# Shaping a nanobody against a Corynebacterium cupin

The target is a cupin from Corynebacterium, possibly one domain of a larger protein. The site studied here combines strands bearing mostly hydrophobic side chains with loops rich in polar and charged ones.

Target sequence: MADWTYIDGLADAHPGIEKTNYEIPRTDIKQAKPEVDLRGVTDGARVIRLAFRDGDVMPDHHAAAPILIMGQTGTVDISVEGADAPVTVTPGTGLHIGAKITHSLTALESATVTLLVLD

The binder is a nanobody of 125 residues, starting from this sequence: QVQLQESGGGLVQAGGSLRLSCAASGGTSSIAAMGWFRQAPGKEREFVAASSLVLGITYYADSVRGRFTISRDNAKNTVYLEMNSLKPEDTAVYYCAAGTDKNGLKFLPKEYDFWGQGTQVTVSS

Structure prediction before any mutation:
Amino acid sequence: MADWTYIDGLADAHPGIEKTNYEIPRTDIKQAKPEVDLRGVTDGARVIRLAFRDGDVMPDHHAAAPILIMGQTGTVDISVEGADAPVTVTPGTGLHIGAKITHSLTALESATVTLLVLD
Amino acid sequence: QVQLQESGGGLVQAGGSLRLSCAASGGTSSIAAMGWFRQAPGKEREFVAASSLVLGITYYADSVRGRFTISRDNAKNTVYLEMNSLKPEDTAVYYCAAGTDKNGLKFLPKEYDFWGQGTQVTVSS
């Protein structure tokens, strides 16, 4: 078995271009959702691409493990349970969130982020 | 073939709590996500909560957020739904569902491949 894993496509944009494709409400959310793809599994991490169109919302969710969110392209606001204000994430910045803490992400423009579930 | 069995339903007064269980058996290695839906009489089956086993995340319908908690026991292939602060509008048959598609958040019944028989939850005033 190789001691390394290559992971590509983390900055790939959302393939869809129309917000109306996702305007039908699910669970009372009226905003379109991002594309959410598992891109790799390594020792100690799941590597997930989140690709947002302008204004897409990843609704409240959490992981059983700590997570690290890193900006790849564009700008995303992250609302974290217990925080006074959203945290803005851009390329070159990141946010660590402890296990079981609920959060949501709202894209302020077309954006991609990498979500690592550290388990 | 994957088989799902719910348990834990029953009658409870408003403000009360219940814990539902769903045990998966059969070809469970193909399961990427498990979740809960509910259906009140005369209404469409609606999303409640889900756990993506592959992505390692959980998510909820807005109507239950903060009151319901989904969790899972990977060793037992079992998912749980802890329901707190129950309201009469939570009255429904609750269904466990499992899906094999590894990507995305799944909110619609058609996105899930396997279903349990359902367990009745009744919340009295």
């Amino acid at each position: 078995m190789a001691d390394w894993t290559y992971i590509d496509g983390l900055a790939d944009a959302h393939p869809g271009i129309e917000k109306t494709n996702y305007e039908i409400p699910r669970t009372d959310i009226k905003q379109a959702k991002p594309e959410v793809d598992l891109r790799g599994v390594t020792d100690g991490a799941r590597v997930i691409r989140l690709a947002f169109r302008d204004g897409d919302v990843m609704p409240d969710h959490h992981a059983a493990a700590p997570i690290l969110i890193m900006g790849q392209t564009g700008t995303v606001d992250i609302s974290v349970e217990g925080a006074d204000a959203p945290v803005t994430v851009t390329p070159g910045t990141g946010l660590h969130i402890g296990a079981k803490i609920t959060h949501s992400l709202t894209a302020l423009e077309s954006a991609t982020v990498t979500l690592l579930v550290l388990d | 073939q994957v088989q799902l069995q719910e348990s834990g339903g029953g009658l409870v007064q408003a403000g009360g709590s219940l814990r539902l269980s769903c045990a998966a058996s059969g070809g469970t290695s193909s399961i990427a996500a498990m979740g809960w839906f509910r259906q009140a009489p005369g209404k469409e089956r609606e999303f409640v909560a889900a756990s993506s086993l592959v992505l390692g995340i959980t998510y909820y319908a807005d109507s239950v957020r903060g009151r319901f908690t989904i969790s899972r026991d990977n060793a037992k292939n079992t998912v749980y739904l802890e329901m707190n602060s129950l309201k009469p509008e939570d009255t429904a048959v609750y269904y466990c569902a499992a899906g094999t598609d590894k990507n995305g958040l799944k909110f619609l019944p058609k996105e899930y491949d396997f279903w349990g028989q359902g367990t009745q939850v009744t919340v009295s005033s």

Numbering runs sequentially along each chain and follows no antibody scheme. The nanobody first meets the target mainly through its CDR2 and CDR3 loops. Each design alters the best one so far, called the baseline, and is compared with it. Every structure, gain, loss and neutral result described here is computed rather than measured.

## 1. L105W and L108I

What do L105W and L108I, both in CDR3, do to affinity for the target? They lower the predicted affinity.

The binder's L105 rests against target M58 and P59. Tryptophan keeps M58 and a backbone hydrogen bond to target K33, but trades P59 for V36 and H61. Binder position 108 has no steady contact either way. The bulky ring may fit less well, though the two changes cannot be judged separately.

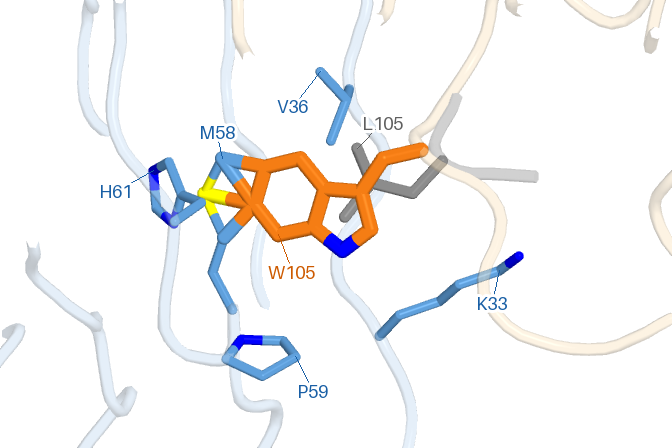
L105W beside target K33, V36, M58, P59 and H61, with the old side chain gray, the new one orange and target residues blue. In every panel, a dashed line is a polar contact in that particular model; some don't hold up in repeat predictions, and the text doesn't count them.

## 2. T58S

Does T58S, in CDR2, favor or disfavor binding? It is predicted to favor binding, and becomes the baseline.

Both residues form a backbone-to-backbone hydrogen bond with target H62. Serine gives up threonine's other hydrogen bonds to that histidine and nestles against it, while the binder's framework Y60 gains a hydrogen bond to it. Removing a methyl group may let these neighbors settle more comfortably.

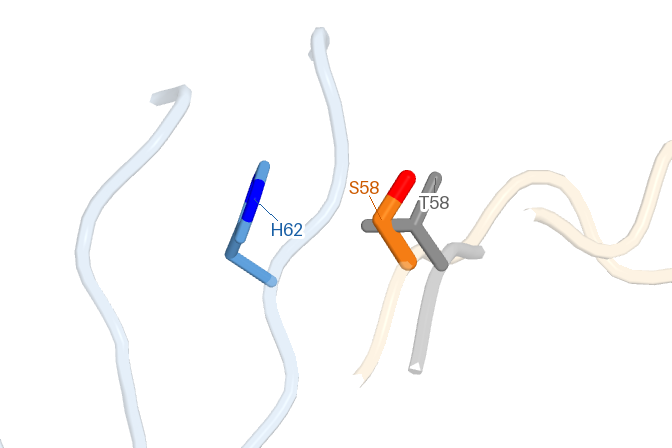
T58S beside target H62.

## 3. G56P

Before G56P goes on an order sheet, does it hurt binding? Yes, predicted binding suffers greatly.

The binder's G56, in CDR2, only brushes target R46, H62, A63, A64 and V117. With proline, the nanobody cannot be placed reliably, so its contacts are unknown. The loop may need glycine's small size or its backbone freedom, and proline offers neither.

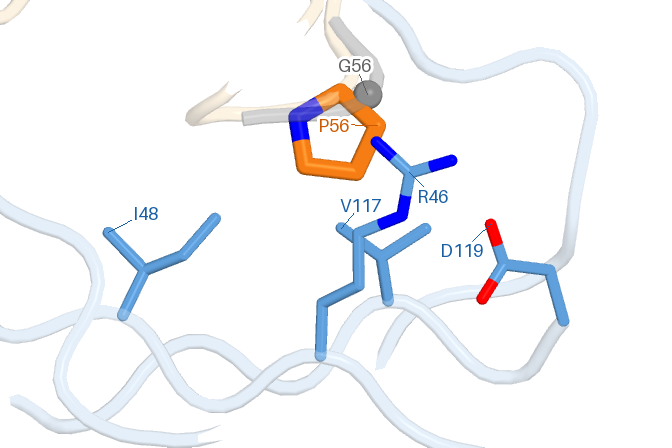
G56P laid onto the earlier design's pose, near target R46, I48, V117 and D119.

## 4. L105W and D113I

Is the design with L105W and D113I a stronger binder than the baseline, or a weaker one? A much weaker one, by prediction.

Tryptophan retains leucine's contacts with target M58 and P59, adding H61 and a backbone hydrogen bond to K33. Binder position 113, also in CDR3, has no steady contact before or after. However, the nanobody shifts, losing the hydrogen bonds from its Y60 to target H62 and from its G104 to target V36. Local gains can come with losses elsewhere.

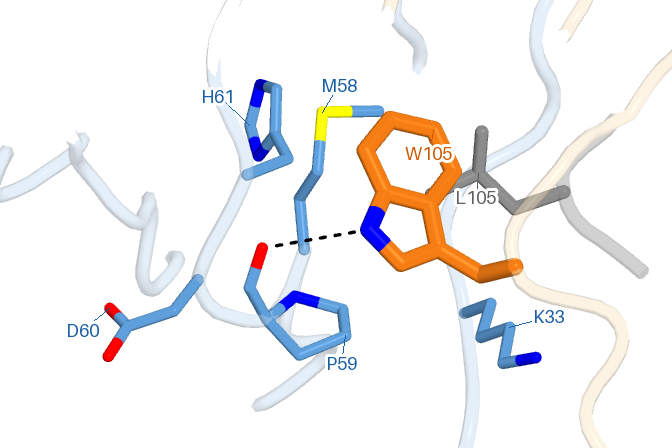
L105W among target K33, M58, P59, D60 and H61.

## 5. G104Y

Does G104Y leave the nanobody binding better or worse than the baseline? Worse, in the model.

This CDR3 glycine bonds backbone to backbone with target V36. Tyrosine instead leans on target K19 and Y22, and in the shifted pose the binder's L108 reaches target P25. The new packing apparently fails to repay the lost bond and the displacement.

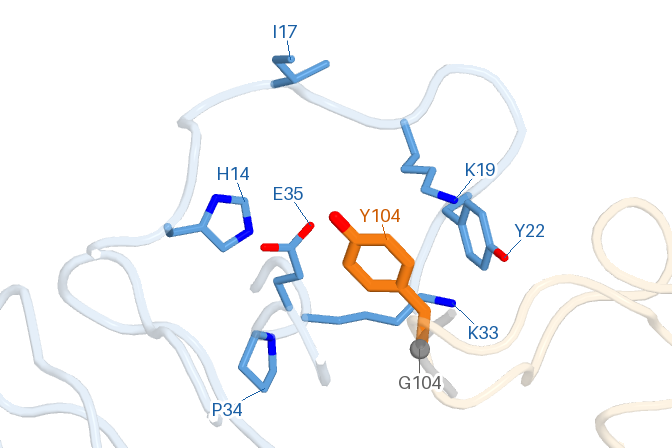
G104Y with nearby target residues, including K19, Y22, K33, P34 and E35.

## 6. I57T

How does I57T look for binding? Poor, as computed binding deteriorates.

The CDR2 isoleucine lies against target H61, and threonine touches H62 and A63 as well. The pose moves, bringing binder G56 into a backbone hydrogen bond with target A64 and binder L105 against target K33 and P34. Meanwhile, binder V54 and L55 leave target L38, and binder Y60 loses its hydrogen bond to target H62. A smaller, more polar residue may seat the loop less well.

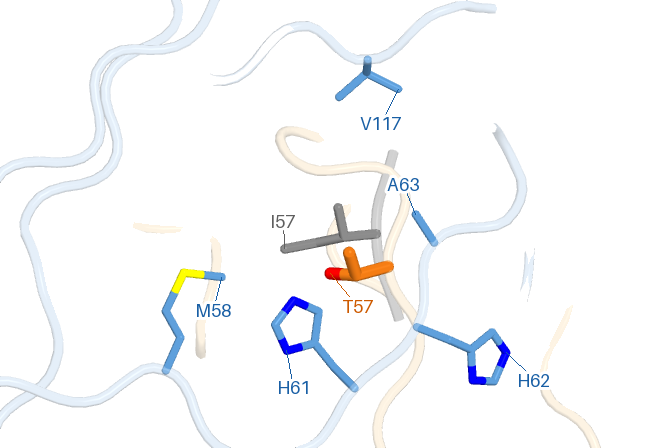
I57T near target M58, H61, H62, A63 and V117.

## 7. I57L and F107I

What do I57L and F107I do to affinity? They raise the predicted affinity, and both join T58S in the baseline.

Leucine keeps the contact with target H61, offering the same hydrophobic character in a different shape. In CDR3, isoleucine holds phenylalanine's contact with target K33 but lets go of P59. The binder's Y60 gains a backbone-to-backbone hydrogen bond with target D60, which may contribute. Neither change can take the credit alone.

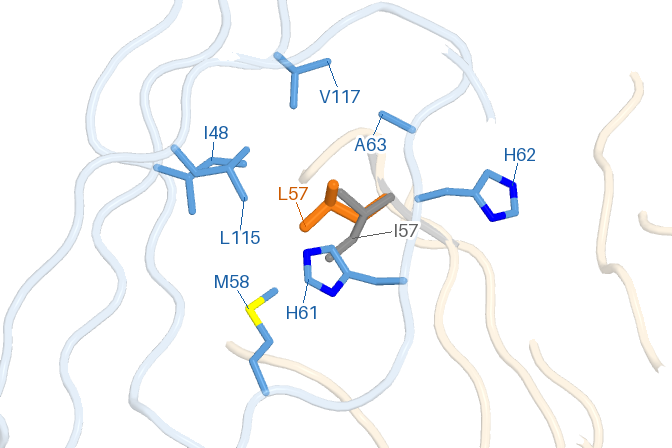
I57L among target I48, M58, H61, H62, A63, L115 and V117.

## 8. G56V

Does G56V favor or disfavor binding? It strongly disfavors binding in the model.

Where glycine only grazes the surface, valine presses on target R46. The binder's L53 loses its backbone hydrogen bond to that arginine, and its L55 parts from target V36. As with proline, the likely trouble is a side chain where the loop has little room for one.

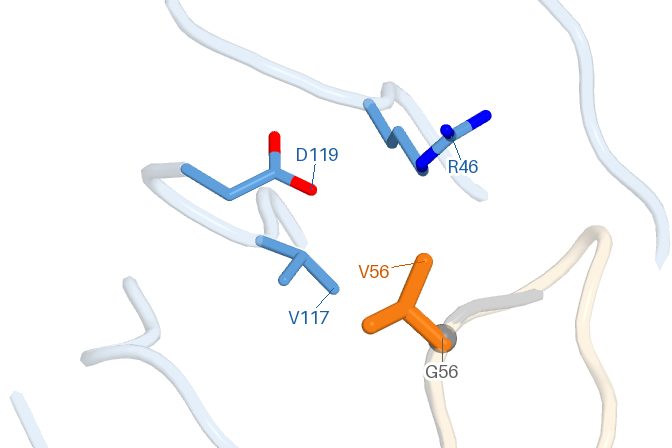
G56V beside target R46, V117 and D119.

## 9. N103K

Would ordering N103K mean accepting weaker binding? No, it is predicted to help, and it is carried forward.

In the starting design, this CDR3 asparagine contacts target D37 and L38, but in the current baseline it has no steady partner. Lysine merely skims target V36. The contacts do not explain the improvement.

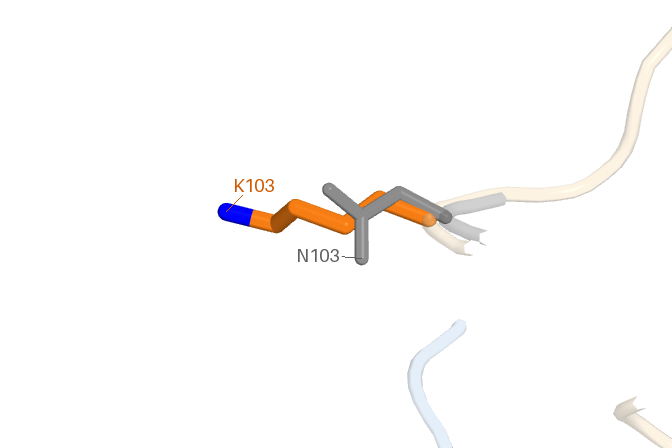
N103K, with no target residue close enough to be drawn.

## 10. L55Q and G56D

Which better describes the design with L55Q and G56D, stronger than the baseline or weaker? Far weaker, as computed.

The binder's L55, in CDR2, covers a hydrophobic patch of target V36, L38 and I48, and glutamine loses L38. Aspartate replaces glycine's light touch with a salt bridge to target R46, but also sits near the negative target D119. Backbone hydrogen bonds from binder L53 to target R46 and binder Y60 to target D60 disappear. Poorer packing, crowding and repulsion could each outweigh the salt bridge.

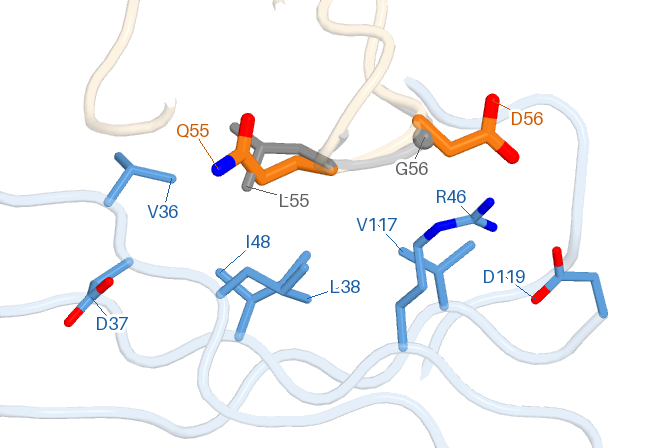
L55Q and G56D near target V36, L38, R46, I48 and D119.

## 11. L55W and I107F

Do L55W and I107F leave binding better or worse than the baseline? Much worse, by prediction.

The baseline's L55 sits on target V36, L38 and I48, and its I107 on target K33, but no dependable pose emerges for the new design. Since earlier baselines accommodate phenylalanine at 107, an oversized tryptophan is the likelier cause, though it is not tested alone.

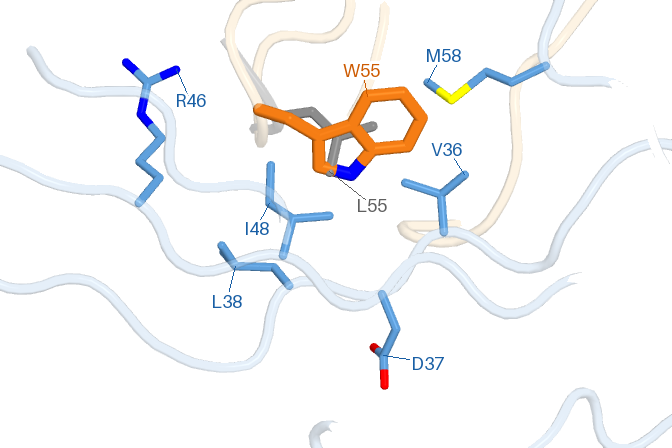
L55W with target V36, D37, L38, R46, I48 and M58.

## 12. L105M

How does L105M look for binding? Very poor, with a large predicted decline.

Methionine touches target V36, M58 and P59 just as leucine does. Yet the backbone hydrogen bond to target K33 goes, along with the salt bridge from binder E111 to the same lysine. Leucine's compact, branched shape may position CDR3 better than either flexible methionine or bulky tryptophan.

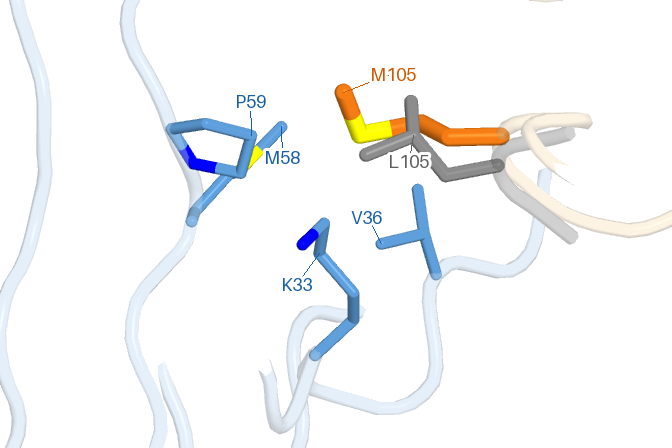
L105M beside target K33, V36, M58 and P59.

## 13. L53I and I107V

What do L53I and I107V do to affinity? Nothing meaningful. Predicted affinity holds steady, and the baseline stays as it is.

Binder position 53, in CDR2, still hydrogen-bonds to target R46 through its backbone, which either residue can supply. Valine at 107 preserves the contact with target K33. These conservative changes appear to leave both jobs intact.

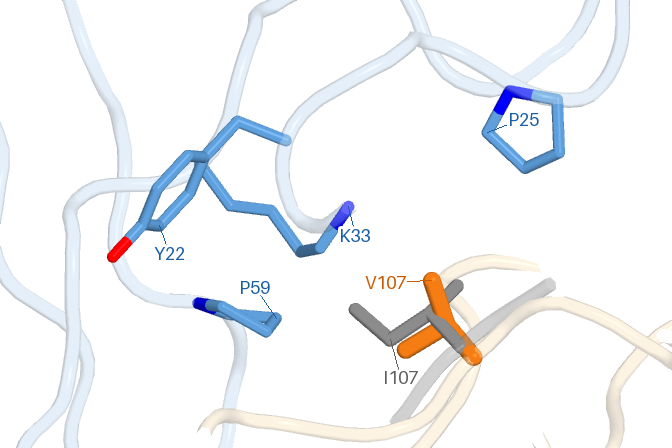
I107V near target Y22, P25, K33 and P59.

## 14. L57H

Does L57H work for binding or against it? Heavily against it, according to the prediction.

The binder's leucine rests on target H61, whereas histidine yields no trustworthy pose. With hydrophobic target residues such as M58, L115 and V117 nearby, a polar ring may be a poor match.

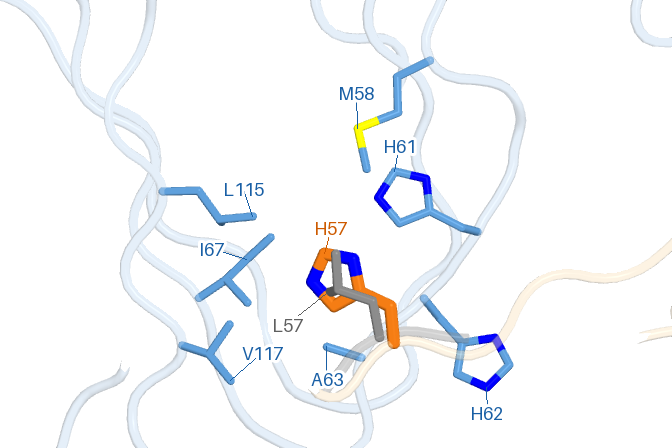
L57H among target M58, H61, I67, L115 and V117.

## 15. L55N and Y59W

Before L55N and Y59W are ordered together, do they hurt binding? Yes, modeled binding suffers badly.

Asparagine keeps target I48 but loses leucine's contacts with V36 and L38. Tryptophan at binder position 59 lies against target H61, as tyrosine does. The nanobody shifts, its K103 gaining a salt bridge with target E35 while its L53 loses the hydrogen bond to target R46. Lost hydrophobic packing is a plausible cause, but Y59W may share the blame.

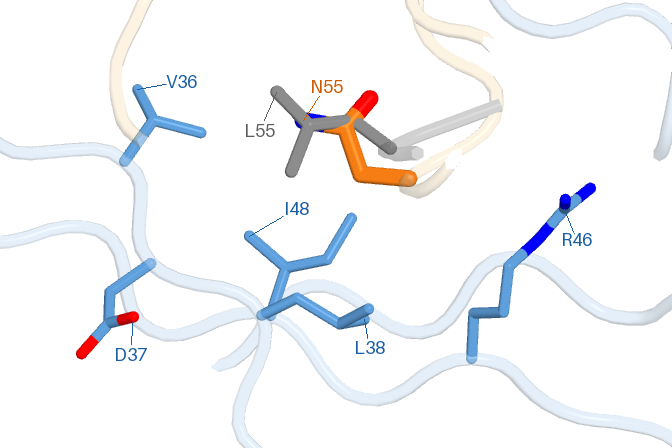
L55N beside target V36, D37, L38, R46 and I48.

## 16. L57Q

Does L57Q make a stronger binder than the baseline, or a weaker one? It is predicted to make a far weaker one.

With glutamine replacing the leucine that meets target H61, no reliable arrangement of the complex emerges. Taken with threonine and histidine, this suggests that polar side chains suit binder position 57 poorly.

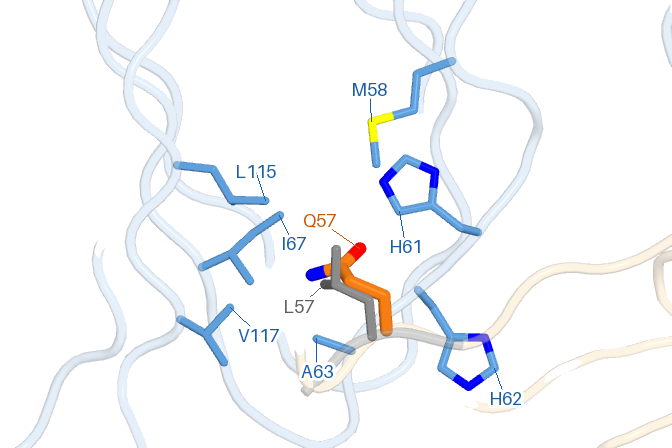
L57Q near target M58, H61, I67, L115 and V117.

## What this target wants from a binder

The best design overall is design 9, carrying T58S, I57L, F107I and N103K. It has a confidently modeled interface and is predicted to bind far better than the start.

Its sequence is: QVQLQESGGGLVQAGGSLRLSCAASGGTSSIAAMGWFRQAPGKEREFVAASSLVLGLSYYADSVRGRFTISRDNAKNTVYLEMNSLKPEDTAVYYCAAGTDKKGLKILPKEYDFWGQGTQVTVSS

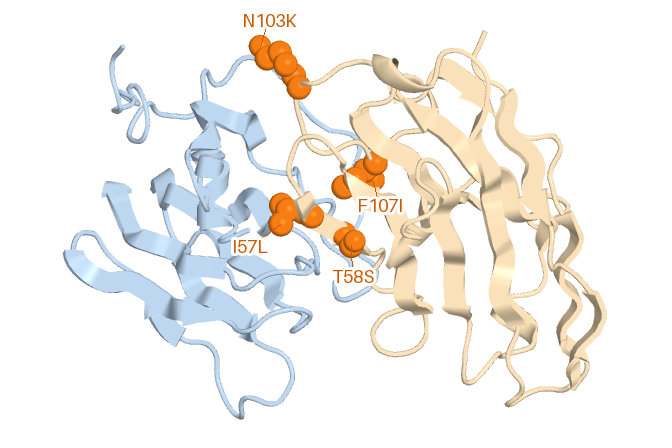
The whole final complex, with the target pale blue, the binder pale orange and side chains that differ from the start as orange spheres.

In CDR2, the predictions favor medium-sized hydrophobic residues around a glycine. Binder V54 and L55 cover the target patch of V36, L38 and I48, while binder L57 and Y59 meet target H61. Every design that replaces G56 fares much worse. So does every design that replaces L55, although that change is never made alone. Serine is preferred to threonine at binder position 58, beside target H62.

In CDR3, the predictions favor glycine at 104, bonded to the backbone of target V36, and leucine at 105, against target V36, M58 and P59. Isoleucine or valine appears adequate at binder position 107, and lysine is preferred to asparagine at 103 for reasons the contacts leave open.

Polar contacts complete the interface. The backbones of binder L53 and V54 engage target R46, and binder Y60 bonds to target D60 and H62. Binder D62, R65 and E111 form salt bridges with target R26, D60 and K33, respectively.

The predictions argue against polar residues at binder position 57, side chains at 56, tyrosine at 104, methionine at 105 and, less certainly, tryptophan at 105 or polar or bulky residues at 55. They favor preserving the pose and its backbone hydrogen bonds over adding contacts that disturb them.